The binder covers a mixed patch on an N-acetyltransferase domain-containing protein from the Bacteroidota/Chlorobiota group. The patch includes a turn between two strands, the end of a helix and several acidic loop residues. The binder is a nanobody, and both chains are numbered sequentially, with no antibody numbering scheme. Every structure and binding outcome here is a computed prediction, and none comes from an experiment.

Target sequence: MENNYKVTNNETNQRFEIAIENEIAYLEYRWYKGDLALMHTLVPTEFKRRGIASSLVKFALEYAKEKQLKIIVYCPFVGKYLKNHTEYSFLIDREYTG

Starting nanobody: QVQLQESGGGTVQPGGSLKLSCSAAPELTSRNFPLGWFRQAPGQEREFVAGILWRVGSTYYADSVKGRFTISRDNAMNAVYLQMNSVKAEDTAVYYCAAAFFGDLATNKWDDIYWGQGTQVTVSS

Computed backbone of the complex, before any changes:
């Protein structure tokens, strides 16, 4: 079953967010040398394993594609997501992948 | 050489309008770099006026100009604009176009800044 979570871009706190009841799941980002650096994913414990983290990552990757950005992957979950979704590999900034 | 070229400065009456332009080298518009405007009045430190993140288009304003000035960009011209409306005497300054390879507009952090030569704006009766 596909979960349709609404993702918002909190530019003030530099986070892609999903609000769930009284909690917020997020993917934190920073701007580094003009790239979208994907730093940290947090999903509250009671809401894990519902596809929320994957929804945040997909939104971030589609955002980067739409805005013609490159990404830097610091978040381990984003790295894992990309291994199973190689259609987004072109977004990775090769200068920072070592 | 990385270059920024300002134009559009001049004298304007209080309450009037003026539009500044800045032509940016392609290297400065190739990624989501912060571009924008600072100003410096005599005897004062250079202060932030407005900024834009090139790719995403997010804009940021100093409180003193919010609601009166508008920053925008033109992708085709590699240009950044500052529309100055309802100008006040306190807006008199040299306005500098600026770009940074390292910066975070959300926290107003500009590092490794490239400056234009500046253009004078004078608000007088």
């Amino acid at each position: 079953m596909e979960n349709n979570y609404k993702v918002t871009n909190n530019e003030t706190n530099q986070r892609f967010e999903i609000a769930i009841e009284n909690e917020i799941a997020y993917l934190e980002y920073r701007w580094y040398k003009g790239d979208l650096a994907l730093m940290h994913t947090l999903v509250p414990t009671e809401f894990k394993r519902r596809g929320i983290a994957s929804s945040l990552v997909k939104f971030a990757l589609e955002y980067a594609k739409e805005k013609q950005l490159k990404i830097i992957v610091y978040c381990p979950f984003v790295g894992k997501y990309l291994k199973n979704h190689t259609e987004y590999s072109f977004l990775i900034d090769r200068e920072y992948t070592g | 050489q990385v270059q920024l070229q300002e134009s559009g400065g001049g004298t304007v009456q209080p309450g009037g309008s003026l539009k500044l332009s800045c032509s940016a080298a392609p290297e400065l518009t190739s990624r989501n770099f912060p571009l924008g405007w600072f100003r410096q009045a005599p005897g004062q430190e250079r202060e932030f006026v407005a900024g834009i993140l090139w790719r995403v288009g997010s804009t940021y304003y100093a409180d003193s100009v919010k609601g009166r000035f508008t920053i925008s960009r033109d992708n085709a011209m590699n240009a950044v604009y500052l529309q100055m409306n309802s100008v006040k005497a306190e807006d008199t300054a040299v306005y500098y176009c600026a770009a940074a390879f390292f910066g975070d507009l959300a926290t107003n952090k500009w590092d490794d800044i490239y400056w234009g030569q500046g253009t004078q704006v004078t608000v007088s009766s």

In the starting model, the binder's CDR1 lies over the target's turn at Lys33 and Gly34. CDR2 reaches the target's Trp31, Glu11 and the stretch from Tyr63 to Leu69, while CDR3 meets its Lys33 and Gln14. Edits always refer to the binder. Each variant is compared with the parent sequence, meaning the best design up to that point.

The first variant is N32G, in CDR1. The binder's Asn32 rests against the target's Trp31, Gly34 and Leu69, and forms a backbone-to-backbone hydrogen bond with Gly34. Predicted affinity is lower, so the edit is dropped. The variant cannot be placed reliably on the target, which leaves its contacts unknown. Glycine can still make backbone hydrogen bonds, but removing the side chain probably leaves a gap and loosens the loop.

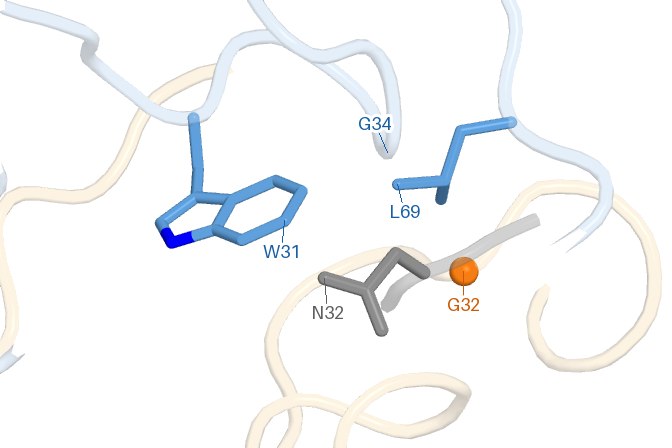
N32G is shown with the target's Trp31, Gly34 and Leu69, with the old side chain gray, the new one orange and target residues blue, as in all the close-ups. These views use one predicted model apiece and draw its polar contacts as dashes; the text counts only contacts that most of the models share.

N32L puts a hydrophobic side chain of similar size in the same place, among the target's Trp31, Gly34 and Leu69. This gives lower predicted affinity, and Asn32 stays. Again no dependable binding geometry emerges. Taken with the glycine result, this suggests that filling the space is not enough, and that asparagine's flat, polar amide matters.

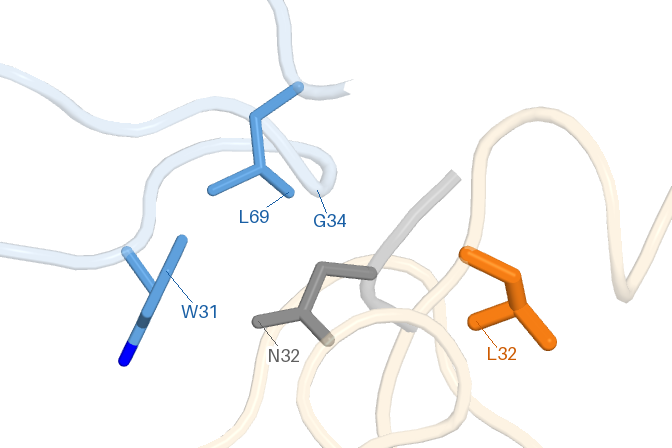
N32L, laid onto the parent's pose, is shown with the target's Trp31, Gly34 and Leu69.

In CDR3, A106N replaces an alanine that only grazes the target's Glu11, Thr12 and Gln14. Predicted affinity is about the same, and the edit is not kept. The modelled placement is uncertain, so there is no evidence that the new amide finds a partner among these polar neighbours.

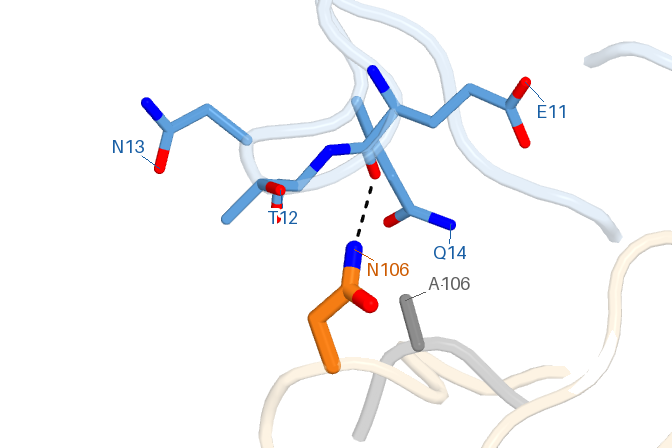
A106N is shown with the target's Glu11, Thr12, Asn13 and Gln14.

The next variant combines L53R, S58L and F101M. In CDR2, Leu53 leans on the target's Trp31 and Ser58 hydrogen-bonds to its Glu11, while Phe101 in CDR3 brushes its Lys33 and Gly34. The combination has lower predicted affinity and is discarded. It yields no trustworthy model of the complex. Putting a charge at a hydrophobic contact could be costly, as could removing a hydrogen-bonding hydroxyl, but the loss cannot be assigned to any single edit.

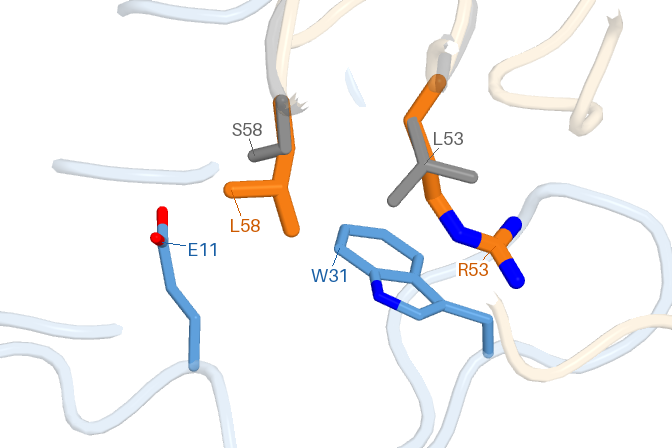
L53R and S58L are shown with the target's Glu11 and Trp31.

D104L changes the CDR3 aspartate that hydrogen-bonds to the target's Gln14. Predicted affinity hardly moves, and the parent sequence stands. Leu104 sits against the target's Gln14 and Arg30, and contacts shift elsewhere. The binder's Tyr60 gains a hydrogen bond to Glu11, its Phe101 gains a backbone hydrogen bond with Lys33, and its Ala106 settles against Thr12. Meanwhile its Asn32 loses side-on contact with Gly34, and its Val56 leaves Trp31 and Tyr63. These gains and losses appear to cancel.

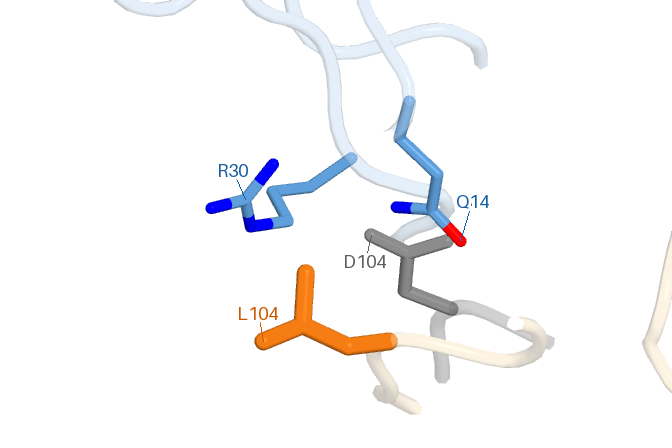
D104L is shown with the target's Gln14 and Arg30, with the old binder laid onto the new pose.

V56A, F101H and F102D arrive together. Val56 in CDR2 nestles among the target's Trp31, Tyr63, Lys67 and Leu69. In CDR3, Phe101 lightly touches the target's Lys33 and Gly34, and Phe102 lies against Lys33. Predicted affinity is higher, and all three edits enter the parent sequence. Ala56 makes a hydrogen bond through its backbone to Lys67, and the binder's Arg55 now bonds to the backbone of Gln68. His101 remains marginal, while Asp102 keeps the contact with Lys33. A negative charge beside that lysine is a plausible benefit, though this variant alone cannot divide the credit.

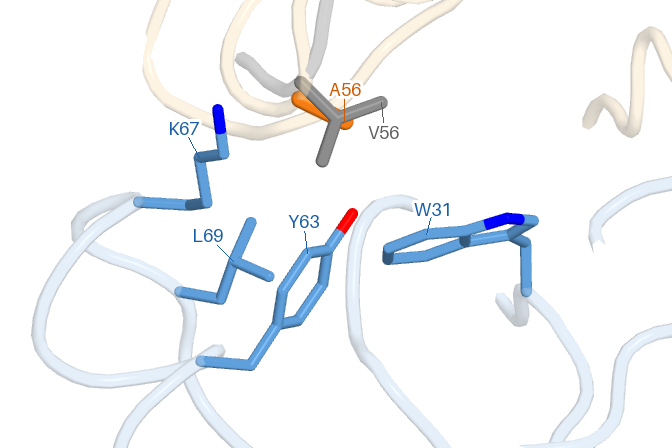
V56A is shown with the target's Trp31, Tyr63, Lys67 and Leu69.

D102F restores phenylalanine where Asp102 meets the target's Lys33, leaving Ala56 and His101 in place. The result is much lower predicted affinity, so Asp102 is retained. The variant has no well-defined position on the target. Because only one residue changes, this shows that the aspartate matters in the present background. A small, acidic side chain probably suits the lysine and its turn better than an aromatic ring does.

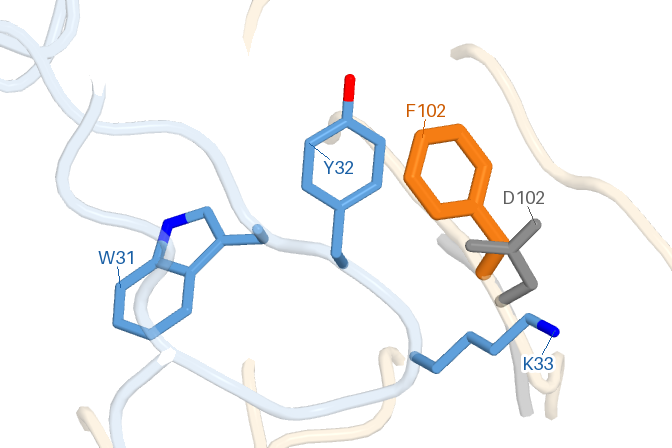
D102F is shown with the target's Trp31, Tyr32 and Lys33.

S58N alters the CDR2 serine that hydrogen-bonds to the target's Glu11. Predicted affinity is essentially unchanged, and serine stays. Asn58 preserves the hydrogen bond and also rests against Glu11. Either small polar side chain seems able to serve this carboxylate, and the added contact brings no evident advantage.

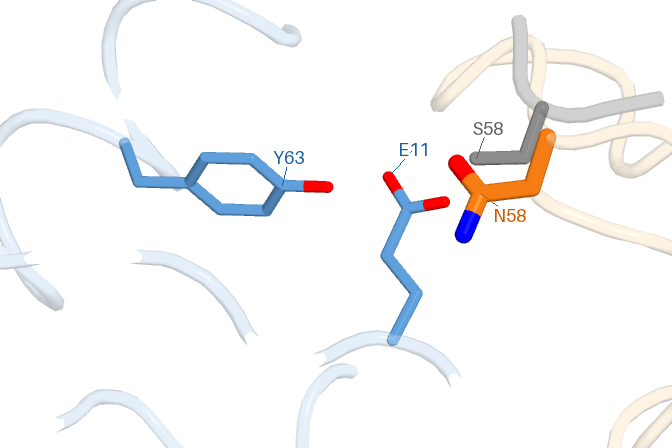
S58N is shown with the target's Glu11 and Tyr63.

R55I concerns the CDR2 arginine, which hydrogen-bonds to the backbone of the target's Gln68 and lies along Leu69. With isoleucine, predicted affinity is far lower, and the edit is rejected. The binding geometry is left unresolved. Isoleucine could in principle contact a leucine, but it lacks arginine's reach and its side chain cannot donate a hydrogen bond.

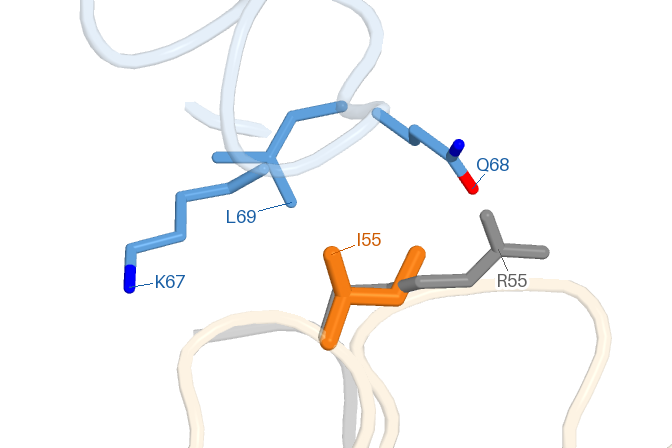
R55I, laid onto the parent's pose, is shown with the target's Lys67, Gln68 and Leu69.

R55L tries a differently branched side chain in place of the same arginine, beside the target's Gln68 and Leu69. Predicted affinity is again much lower, and Arg55 remains. No reliable placement is found. Since both isomers fare poorly, the likely problem is the loss of arginine's length and charged, hydrogen-bonding tip, rather than where the replacement branches.

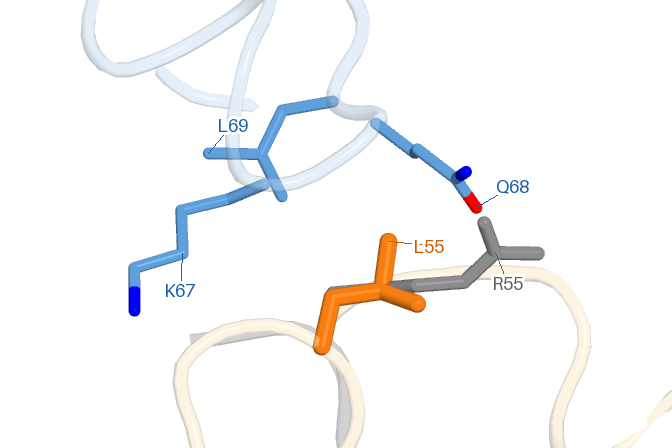
R55L, laid onto the parent's pose, is shown with the target's Lys67, Gln68 and Leu69.

Y60S shrinks a CDR2 tyrosine that has only glancing contact with the target's Glu11. This variant has higher predicted affinity and becomes the parent sequence. Ser60 makes no consistent contact with the target, so the contacts do not explain the gain. Removing a bulky ring at the rim may help neighbouring residues settle, but that is conjecture.

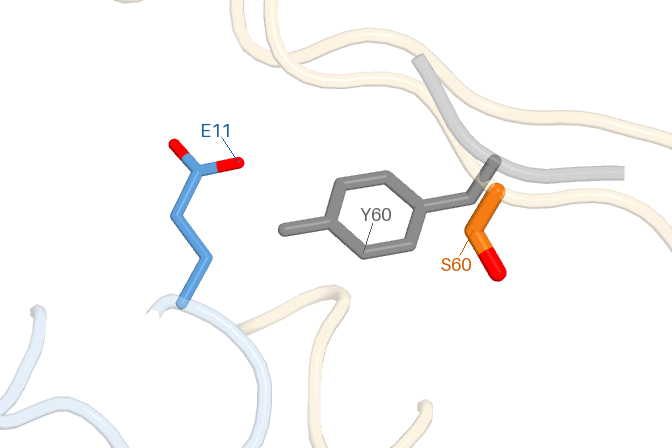
Y60S is shown with the target's Glu11.

Another variant joins N32F, F33D and R55N. The binder's Asn32 touches the target's Trp31, Gly34 and Leu69, and its Phe33 covers Lys33 and Gly34. Its Arg55 holds the Gln68 backbone and flanks Leu69. Together the edits give far lower predicted affinity, and none is kept. The complex cannot be modelled with confidence. Positions 32 and 55 have each been sensitive to single edits, so the loss says little about F33D itself.

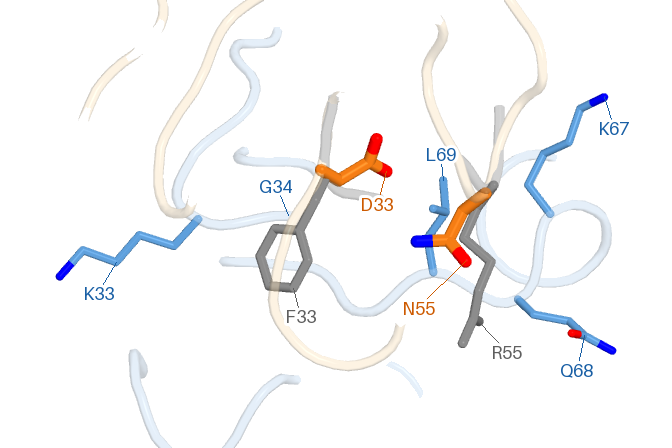
R55N and F33D, laid onto the parent's pose, are shown with the target's Lys33, Gly34, Lys67, Gln68 and Leu69.

N32L now appears in the updated parent sequence, where Asn32 still sits against the target's Trp31, Gly34 and Leu69. This time predicted affinity is lower by a wide margin, and asparagine is kept. The variant again finds no settled placement. The preference for asparagine over leucine thus holds in both backgrounds, consistent with a site that needs a compact polar group.

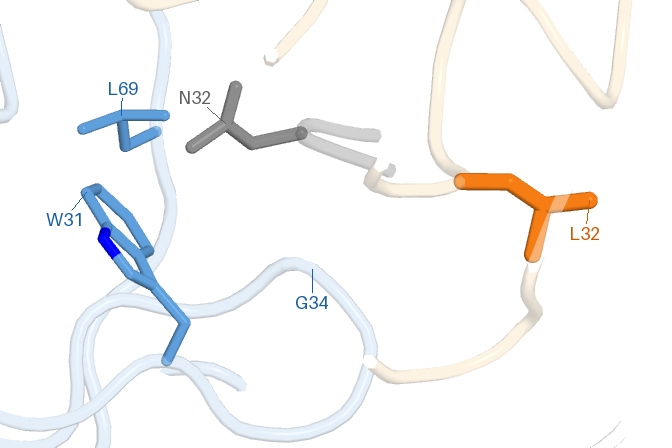
N32L, laid onto the parent's pose, is shown with the target's Trp31, Gly34 and Leu69.

R31K edits the CDR1 arginine, which in the current parent sequence forms salt bridges with the target's Asp35 and Asp93. Predicted affinity comes out higher, and the edit is carried forward. Lys31 keeps both salt bridges and also lies against the target's Gly34. Its slimmer tip may fit more easily between the turn and the aspartates while supplying the same positive charge.

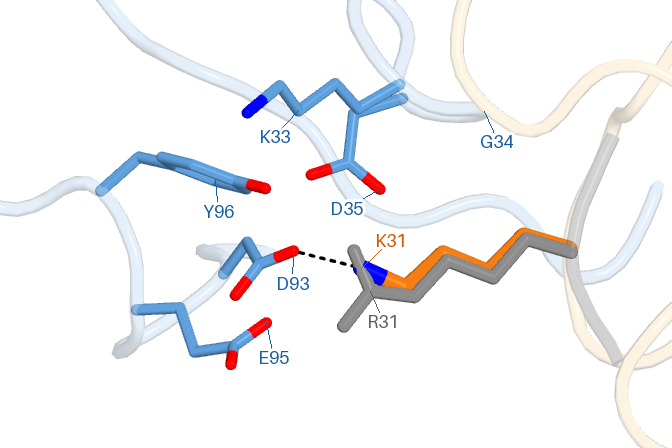
R31K is shown with the target's Lys33, Gly34, Asp35, Asp93, Glu95 and Tyr96.

S58R places a long, basic side chain where Ser58 hydrogen-bonds to the target's Glu11. Much lower predicted affinity follows, so serine is retained. There is no credible model of the new contacts. Arginine complements glutamate in charge, but since serine and asparagine are both accepted here, it is probably too large for the space.

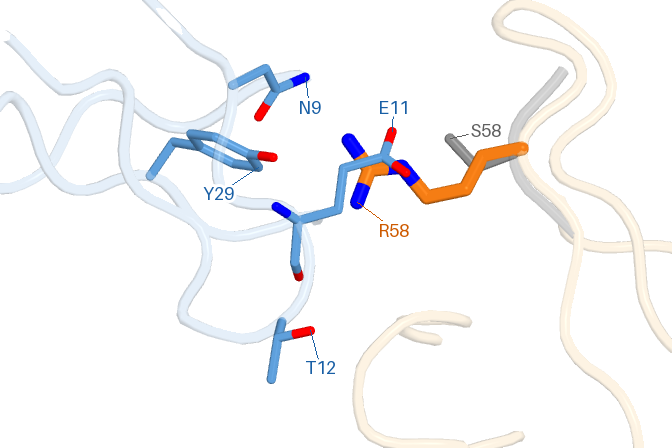
S58R, laid onto the parent's pose, is shown with the target's Asn9, Glu11, Thr12 and Tyr29.

K31H replaces the lysine that touches the target's Gly34 and pairs with Asp35 and Asp93. Predicted affinity is sharply lower, and Lys31 stays. The variant's position on the target is uncertain. Histidine is shorter than lysine or arginine and mostly uncharged at neutral pH, so it probably cannot sustain the salt bridges.

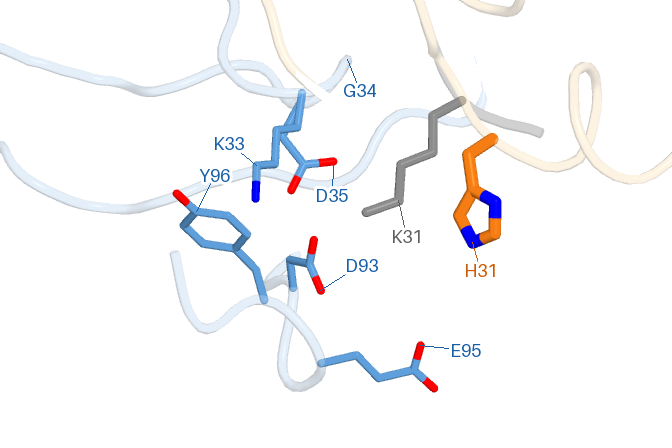
K31H is shown with the target's Lys33, Gly34, Asp35, Asp93, Glu95 and Tyr96.

The best design overall is the one produced by R31K, which also carries V56A, Y60S, F101H and F102D. Its predicted affinity is far higher than that of the starting nanobody, although its modelled interface is only moderately certain. In that model, the binder's Asp102 both touches the target's Lys33 and hydrogen-bonds to its backbone. The binder's Leu53, Ala56 and Asp104 join Asn32 around the target's Trp31, and its Ala106 rests on Gln14.

Final sequence: QVQLQESGGGTVQPGGSLKLSCSAAPELTSKNFPLGWFRQAPGQEREFVAGILWRAGSTSYADSVKGRFTISRDNAMNAVYLQMNSVKAEDTAVYYCAAAHDGDLATNKWDDIYWGQGTQVTVSS

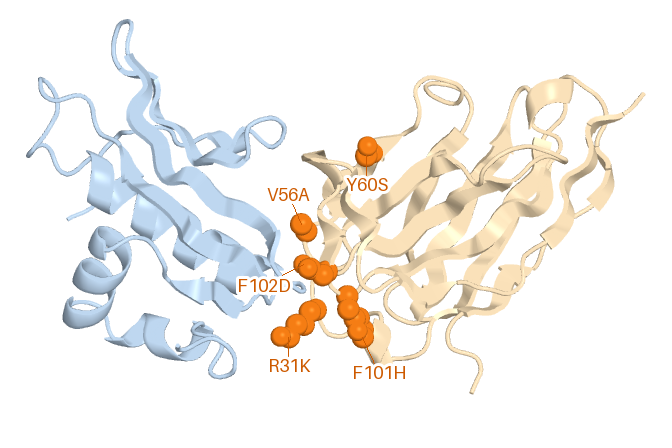
The whole final complex is shown with the target pale blue, the binder pale orange and the side chains that differ from the start as orange spheres.

For this target, the predictions favor a binder that grips the turn at Lys33 and Gly34 with well-matched polar residues. Binder position 31 needs a long, positive side chain for the target's Asp35 and Asp93, with lysine ahead of arginine. Position 32 favors asparagine, and position 102 favors aspartate beside Lys33. Position 55 favors arginine, reaching the backbone of the target's Gln68, and position 58 suits a small hydrogen-bond donor for Glu11. The binder's Phe33 and Leu53 supply hydrophobic contact, though neither is edited alone, and the separate effects of Ala56 and His101 are unknown. Serine is preferred to tyrosine at 60, while 104 and 106 each tolerate the replacement tried. The predictions argue against histidine at 31, glycine or leucine at 32, aliphatic replacements at 55, arginine at 58 and a return to phenylalanine at 102.